A binder for this site has to cover a broad patch of aliphatic side chains, satisfy the backbone of an exposed strand edge, and accommodate the charged groups around the rim. The target is a eukaryotic protein containing an ATP-citrate synthase/succinyl-CoA ligase C-terminal domain.

Target sequence: MRCDVIAEGIIAAAKDLNINIPIVCRLQGTNVNEARDLIKKSGLRIIPRHDLDEAANLSVNLAKIISLAREVNMGVQFEIPDEAK

The starting design is a minibinder of 94 residues: SPASTFRFYRRVLERERPLRAEAEAAARARGASPLERAAIEYLPLVVSGISAEEIERDRREFLRGLERHGFGSPLIRSYASRGFEIQREVAREQ

Every structure and binding effect described here is computed, not measured. Each mutant is made from, and compared with, the best design so far, called the template. Substitutions are always in the binder.

Q: What happens on changing phenylalanine 62 to methionine and leucine 66 to methionine? Both lie in the third helix, where Phe62 rests on target Leu52, Ala55 and Ala56, and Leu66 on Ala56.

A: Predicted binding is about the same. Both methionines touch Ala56, but position 62 loses Leu52 and Ala55, so this patch seems to accept flexible hydrophobic chains with less coverage.

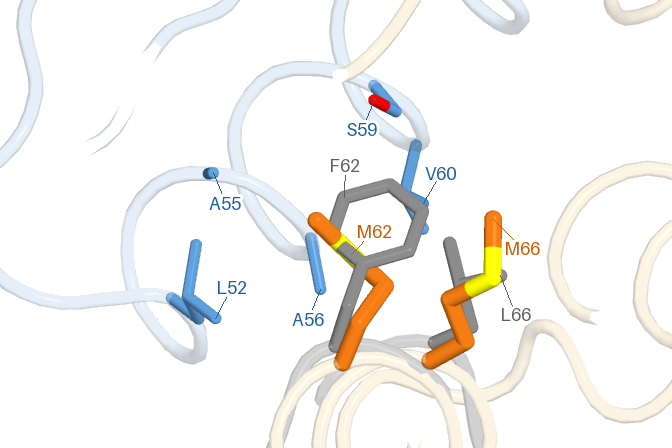
Phenylalanine 62 to methionine and leucine 66 to methionine near target Leu52, Ala55 and Ala56, with old side chains gray, new ones orange and target residues blue. In every panel, a dashed line is a polar contact in that particular model; the text goes by what most predictions agree on, which may be fewer bonds.

Q: What about arginine 37 to proline with tyrosine 42 to histidine, in the second helix? Arg37 has no lasting target contact, while Tyr42 lies against target Ile66.

A: The pair is predicted to leave binding largely unchanged. Pro37 stays clear of the target and His42 keeps Ile66, which may suffice, although binder Leu43 and Val47 lose target Ser59 and Cys25, respectively.

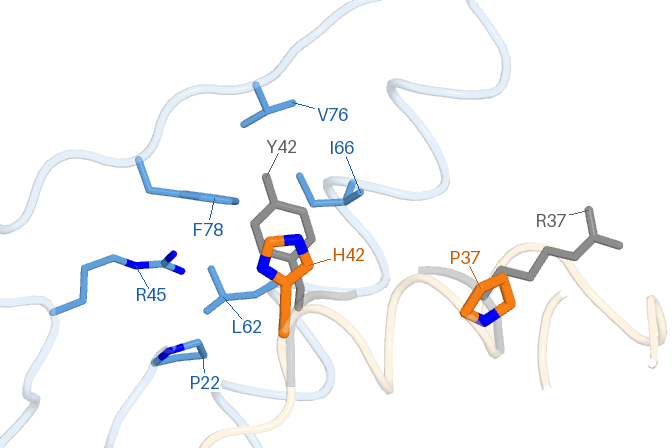
Arginine 37 to proline and tyrosine 42 to histidine, with target Leu62 and Ile66.

Q: How does proline 34 to alanine fare? This second-helix proline only grazes target Ser67.

A: It makes little predicted difference. Alanine is just as marginal a neighbor of Ser67, and binder Leu43 slips off target Ser59 without apparent cost.

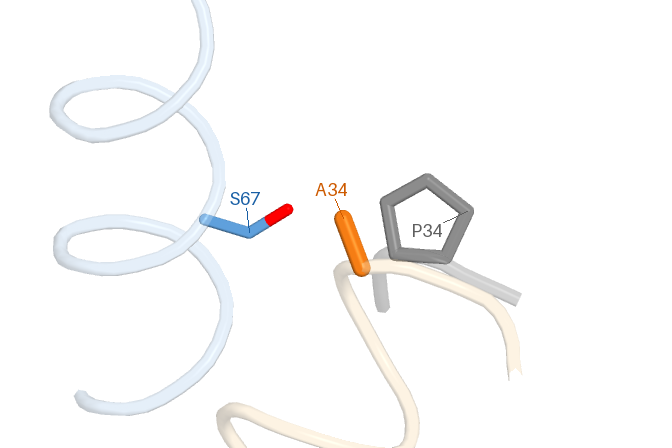
Proline 34 to alanine beside target Ser67.

Q: Arg57, in the binder's third helix, sits near the like charge of target Arg26. What does arginine 57 to lysine do?

A: Modelled binding holds level. Lysine remains positive but makes no persistent target contact, suggesting that the original repulsion costs little.

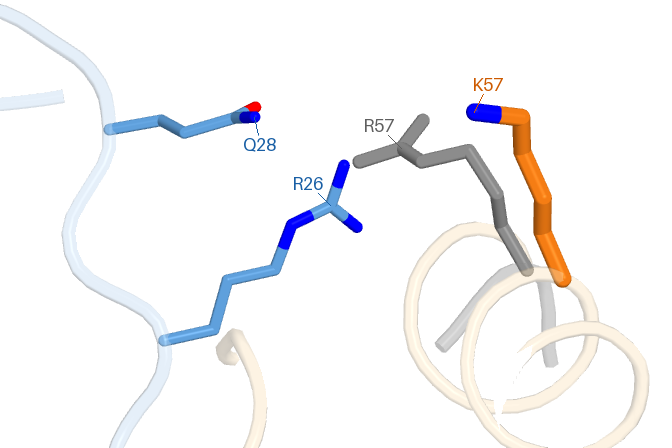
Arginine 57 to lysine near target Arg26 and Gln28.

Q: What follows from glutamate 14 to alanine? In the first helix, Glu14 leans on target Leu17.

A: No real change in binding is predicted. Alanine still reaches Leu17, so the contact probably depends on carbons near the backbone and not on the carboxylate.

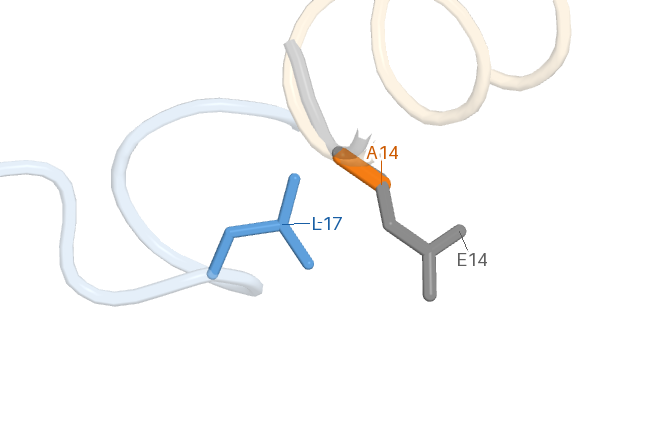
Glutamate 14 to alanine beside target Leu17.

Q: And arginine 37 to leucine, where the arginine has no regular partner on the target?

A: This mutant is predicted to bind much like the template. Leucine finds no partner either, consistent with a position outside the interface.

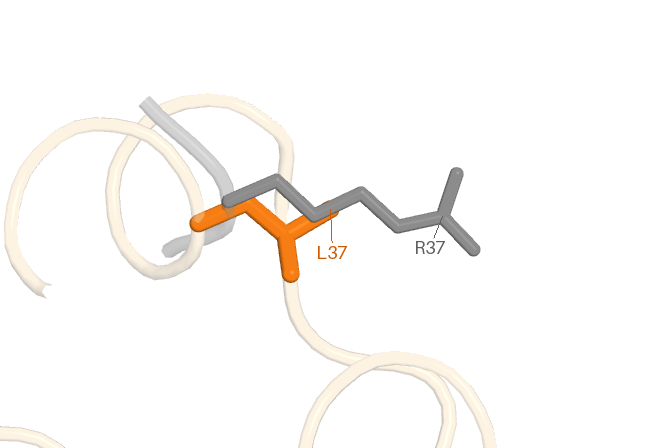
Arginine 37 to leucine, with no target residue close enough to draw.

Q: What comes of glutamate 61 to glutamine with histidine 69 to isoleucine, in the third helix? Glu61 forms a salt bridge with target Arg26 and touches Leu52. His69 hydrogen-bonds to target Asp53 and Asn57 and rests against Asn57 and Val60.

A: The predicted effect is neutral. Gln61 hydrogen-bonds to the Leu52 backbone, and binder Glu54 takes over the bridge to Arg26. Ile69 keeps the packing but cannot make histidine's hydrogen bonds, so gains and losses may cancel.

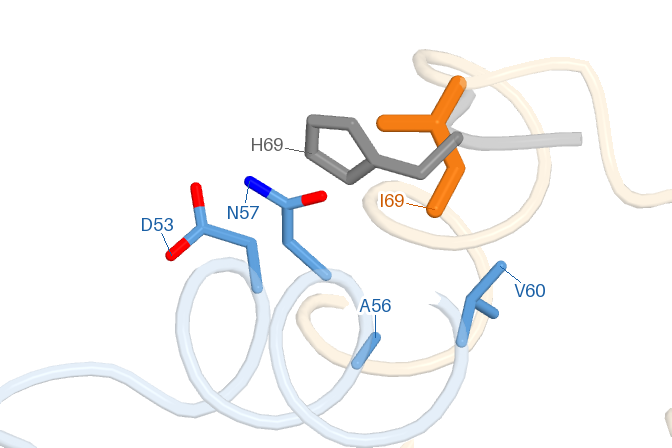
Histidine 69 to isoleucine among target Asp53, Asn57 and Val60.

Q: Ala38, in the binder's second helix, nestles against target Ala63, Ile66 and Ser67. What is the effect of alanine 38 to tyrosine?

A: Predicted binding hardly moves. The ring keeps Ser67 and reaches target Arg70 while giving up Ala63 and Ile66, apparently exchanging one patch for another.

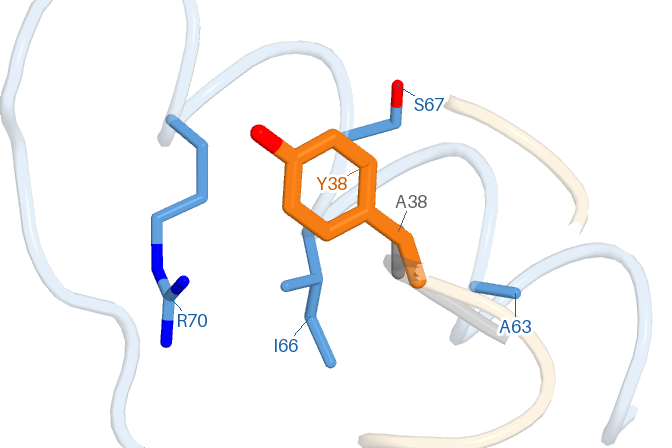
Alanine 38 to tyrosine near target Ala63, Ile66, Ser67 and Arg70.

Q: How do arginine 17 to leucine and leucine 45 to phenylalanine behave together? Arg17, in the first helix, hydrogen-bonds to the backbone of target Leu17 and touches Ile19. Leu45, in the binder's strand, contacts target Ile21 and Ile23 and pairs its backbone with Pro22 and Val24.

A: They are predicted neither to strengthen nor to weaken binding. The new leucine loses the hydrogen bond and only brushes Ile19. Phe45 keeps the old contacts and adds Ile19, perhaps compensating.

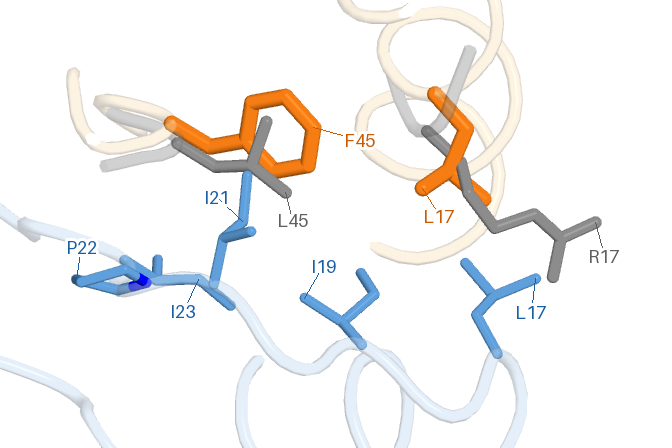
Arginine 17 to leucine and leucine 45 to phenylalanine, with target Leu17, Ile19, Ile21 and Ile23.

Q: What if alanine 38 to leucine accompanies leucine 45 to phenylalanine? Ala38 touches target Ala63, Ile66 and Ser67, while Leu45 lies along the target's strand edge, against Ile21 and Ile23.

A: Binding is expected to stay similar. Leu38 loses Ala63, and Phe45 reproduces leucine's contacts without reaching Ile19. The strand pairing survives, as befits bonds made by the backbone, and the added bulk seems to buy nothing.

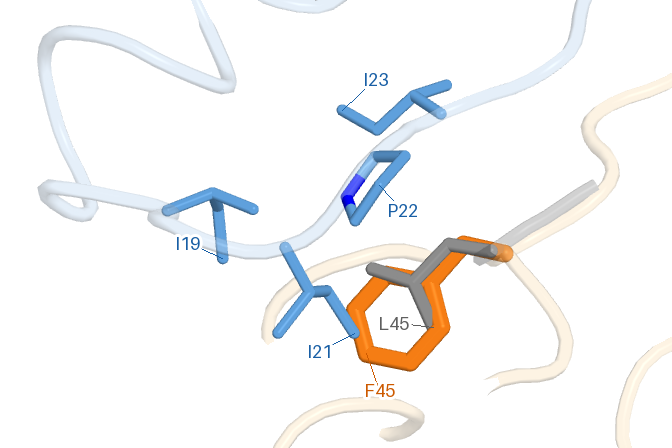
Leucine 45 to phenylalanine beside target Ile21, Pro22 and Ile23.

Q: What does tyrosine 42 to phenylalanine do, taking the hydroxyl off the ring that meets target Ile66?

A: Predicted binding is essentially unaltered. Phenylalanine keeps Ile66 and also touches target Arg70, so the hydroxyl appears dispensable.

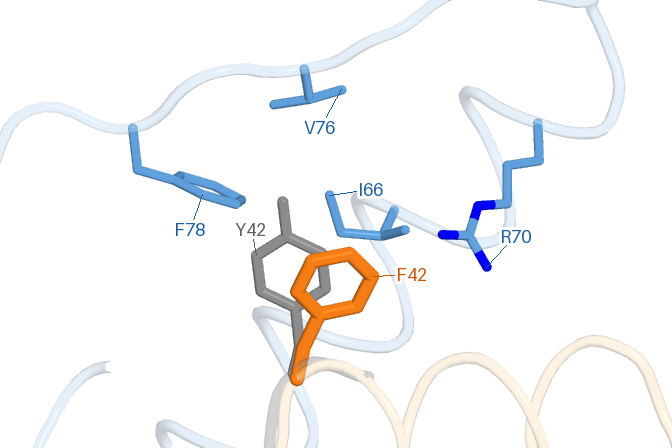
Tyrosine 42 to phenylalanine near target Ile66 and Arg70.

Q: What about glutamate 61 to glutamine with histidine 69 to arginine? Glu61 contacts target Arg26 and Leu52, and His69 contacts target Asp53, Asn57 and Val60.

A: This mutant is predicted to strengthen binding and becomes the template, carrying both substitutions forward. Arg69 forms a salt bridge with Asp53, hydrogen-bonds to Asn57 and packs against Asn57 and Val60. Gln61 touches target Asp51, Leu52 and Asp53 and bonds to the Leu52 backbone, while binder Glu54 again pairs with Arg26.

Gln61 brought no gain alongside Ile69, which points to the arginine. Its long chain and charged tip plausibly suit a spot where a valine adjoins an aspartate. Whether it needs Gln61 is untested.

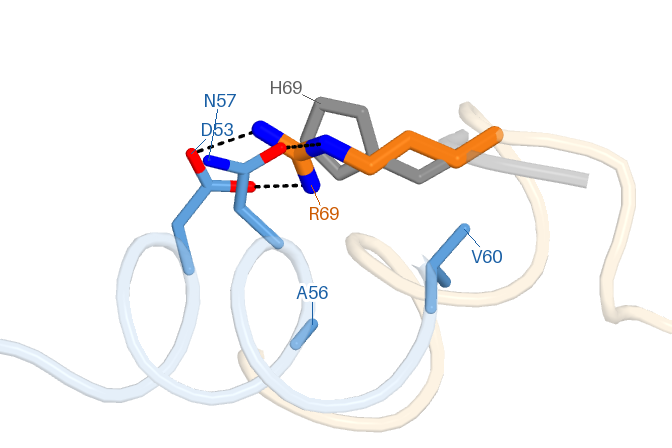
Histidine 69 to arginine among target Asp53, Asn57 and Val60.

Q: How does tyrosine 42 to lysine fare, replacing the ring that rests on target Ile66?

A: It is predicted to be on a par with the template. Lysine's carbon chain keeps Ile66, and its charge comes near target Arg70 without evident penalty, perhaps because water screens the repulsion.

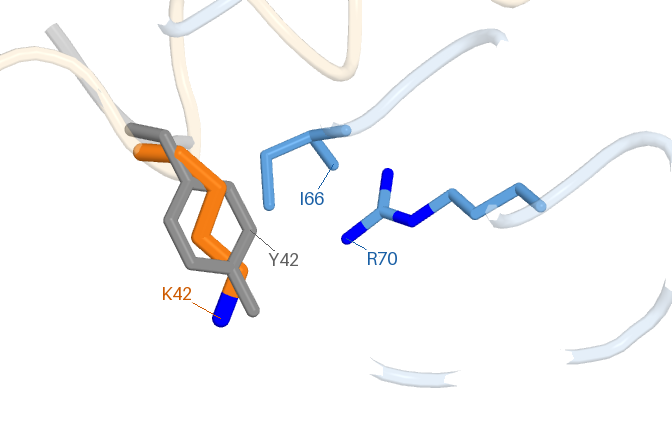
Tyrosine 42 to lysine near target Ile66 and Arg70.

Q: Leu13, in the binder's first helix, fits against target Ala13, Ala14 and Ile23. What results from leucine 13 to isoleucine?

A: Little changes in predicted binding. The differently branched chain moves over to target Leu17 and Ile19, which seem to offer an equivalent hydrophobic surface.

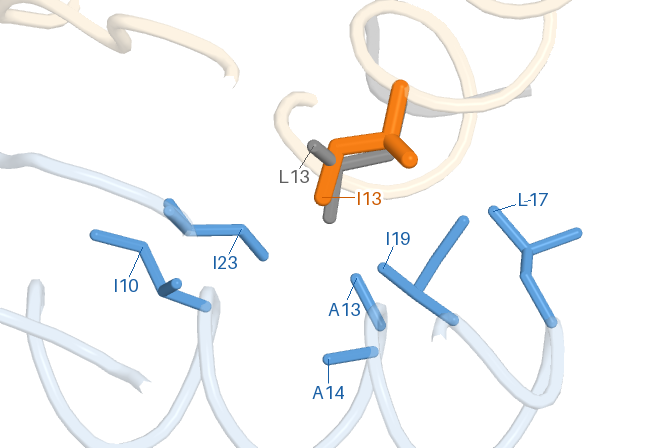
Leucine 13 to isoleucine among target Ala13, Ala14, Leu17, Ile19 and Ile23.

Q: What happens with proline 2 to leucine and alanine 38 to serine? Pro2, at the start of the first helix, skims target Val5, and Ala38 meets target Ala63, Ile66 and Ser67.

A: The computed outcome is roughly a tie. Leu2 touches target Glu8, while Ser38 loses Ile66 but hydrogen-bonds to target Arg70. Both positions seem to allow alternative contacts.

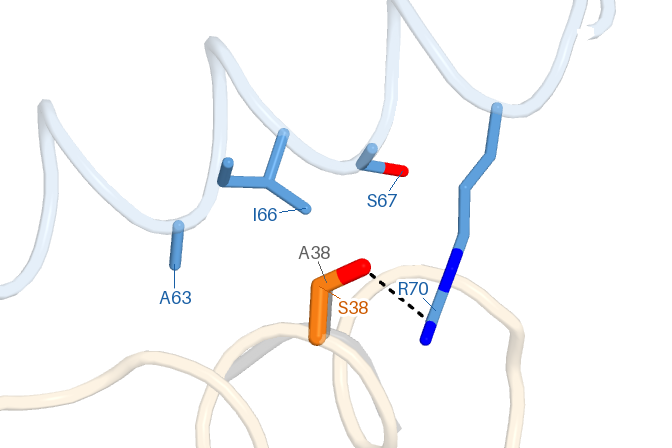
Alanine 38 to serine near target Ala63, Ile66, Ser67 and Arg70.

Q: What follows from arginine 28 to glutamate with arginine 69 to isoleucine? Arg28, in the first helix, has no stable target contact, while Arg69 engages target Asp53, Asn57 and Val60.

A: The pair is predicted to weaken binding. Ile69 retains the packing but loses the salt bridge and hydrogen bond, and nearby binder Phe71 leaves target Ala63 and Lys64. Glu28 stays off the target, making position 69 the likelier cause, though a longer-range charge effect is possible.

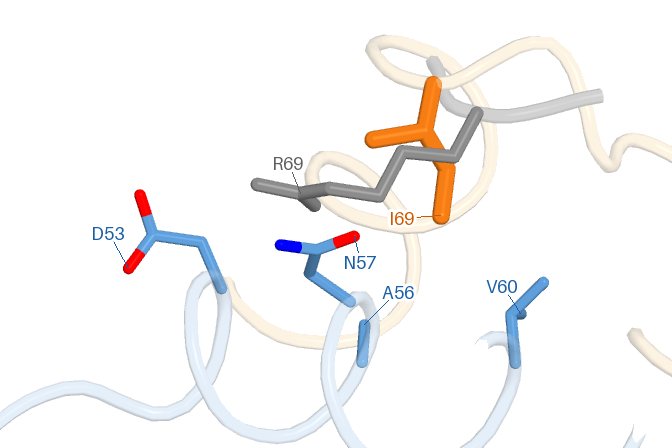
Arginine 69 to isoleucine among target Asp53, Asn57 and Val60.

Q: And tyrosine 42 to aspartate with arginine 69 to isoleucine? Tyr42 rests on target Ile66, and Arg69 bonds to target Asp53 and Asn57 beside Val60.

A: Here too the substitutions are predicted to weaken binding. Asp42 keeps Ile66 and gains a salt bridge with target Arg70, but Ile69 again offers only packing. The loss of Arg69, shared with the previous mutant, is the simplest explanation, although Asp42 is not tested alone.

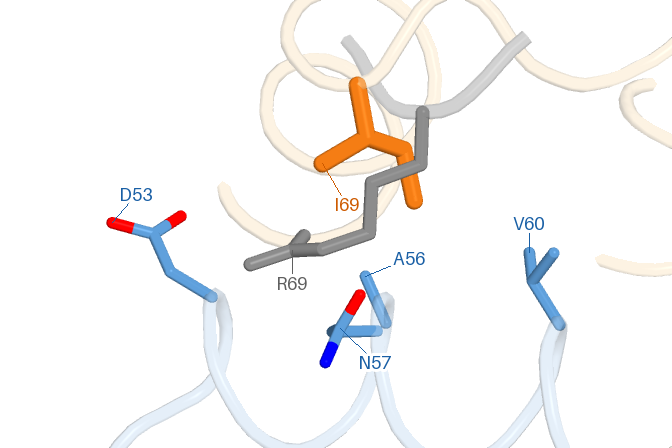
Arginine 69 to isoleucine, shown with target Asp53, Ala56, Asn57 and Val60.

Q: Leu43, in the loop before the binder's strand, contacts target Ser59. What does leucine 43 to methionine do?

A: It is predicted to strengthen binding, and the mutant becomes the template. Met43 only grazes target Ile21 and Ser59, so its own contacts do not explain the gain. Neighboring binder Pro44 now reaches target Leu62, suggesting that the unbranched chain may let the loop settle closer.

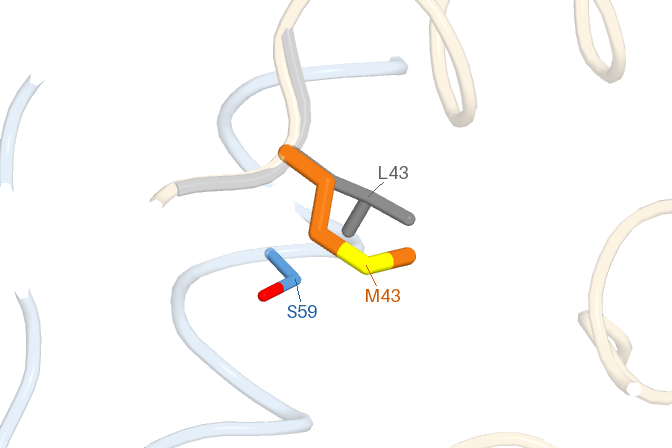
Leucine 43 to methionine beside target Ser59.

The best design overall carries leucine 43 to methionine, glutamate 61 to glutamine and histidine 69 to arginine. Together they are predicted to strengthen binding greatly over the start, and the interface is modelled with confidence.

Final sequence: SPASTFRFYRRVLERERPLRAEAEAAARARGASPLERAAIEYMPLVVSGISAEEIERDRRQFLRGLERRGFGSPLIRSYASRGFEIQREVAREQ

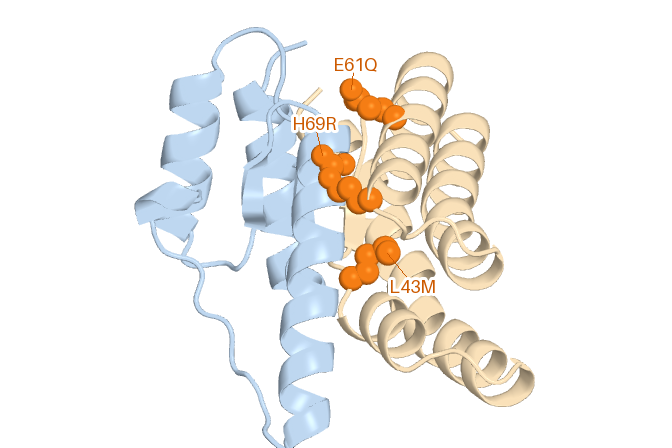
The final complex, with the target pale blue, the binder pale orange and the side chains that differ from the start as orange spheres.

The predictions favor a broad hydrophobic face with complementary charges at its rim. Binder Phe6, Tyr9 and Leu13 cover the target helix running through Ile6, Ile10 and Ala13, while Leu45 and Val47 pair with the strand edge and pack against Ile23. Binder Phe62, Leu66 and Phe71 cover the target surface from Leu52 to Lys64. Similar hydrophobic residues are tolerated at positions 13, 45, 62 and 66, and the others in this group are untested.

The clearest preference is for arginine at 69, reaching target Asp53 and Asn57 across Val60, with Gln61 alongside. Methionine is favored over leucine at 43. In the final model, binder Glu54 and Asp58 pair with target Arg26, Arg10 with Asp16, Glu41 with Arg70, and Arg68 with Asp53. The predictions argue against trading Arg69 for a purely hydrophobic side chain, and they show no reward for extra bulk at 38 or 45 or for the replacements tried at 42.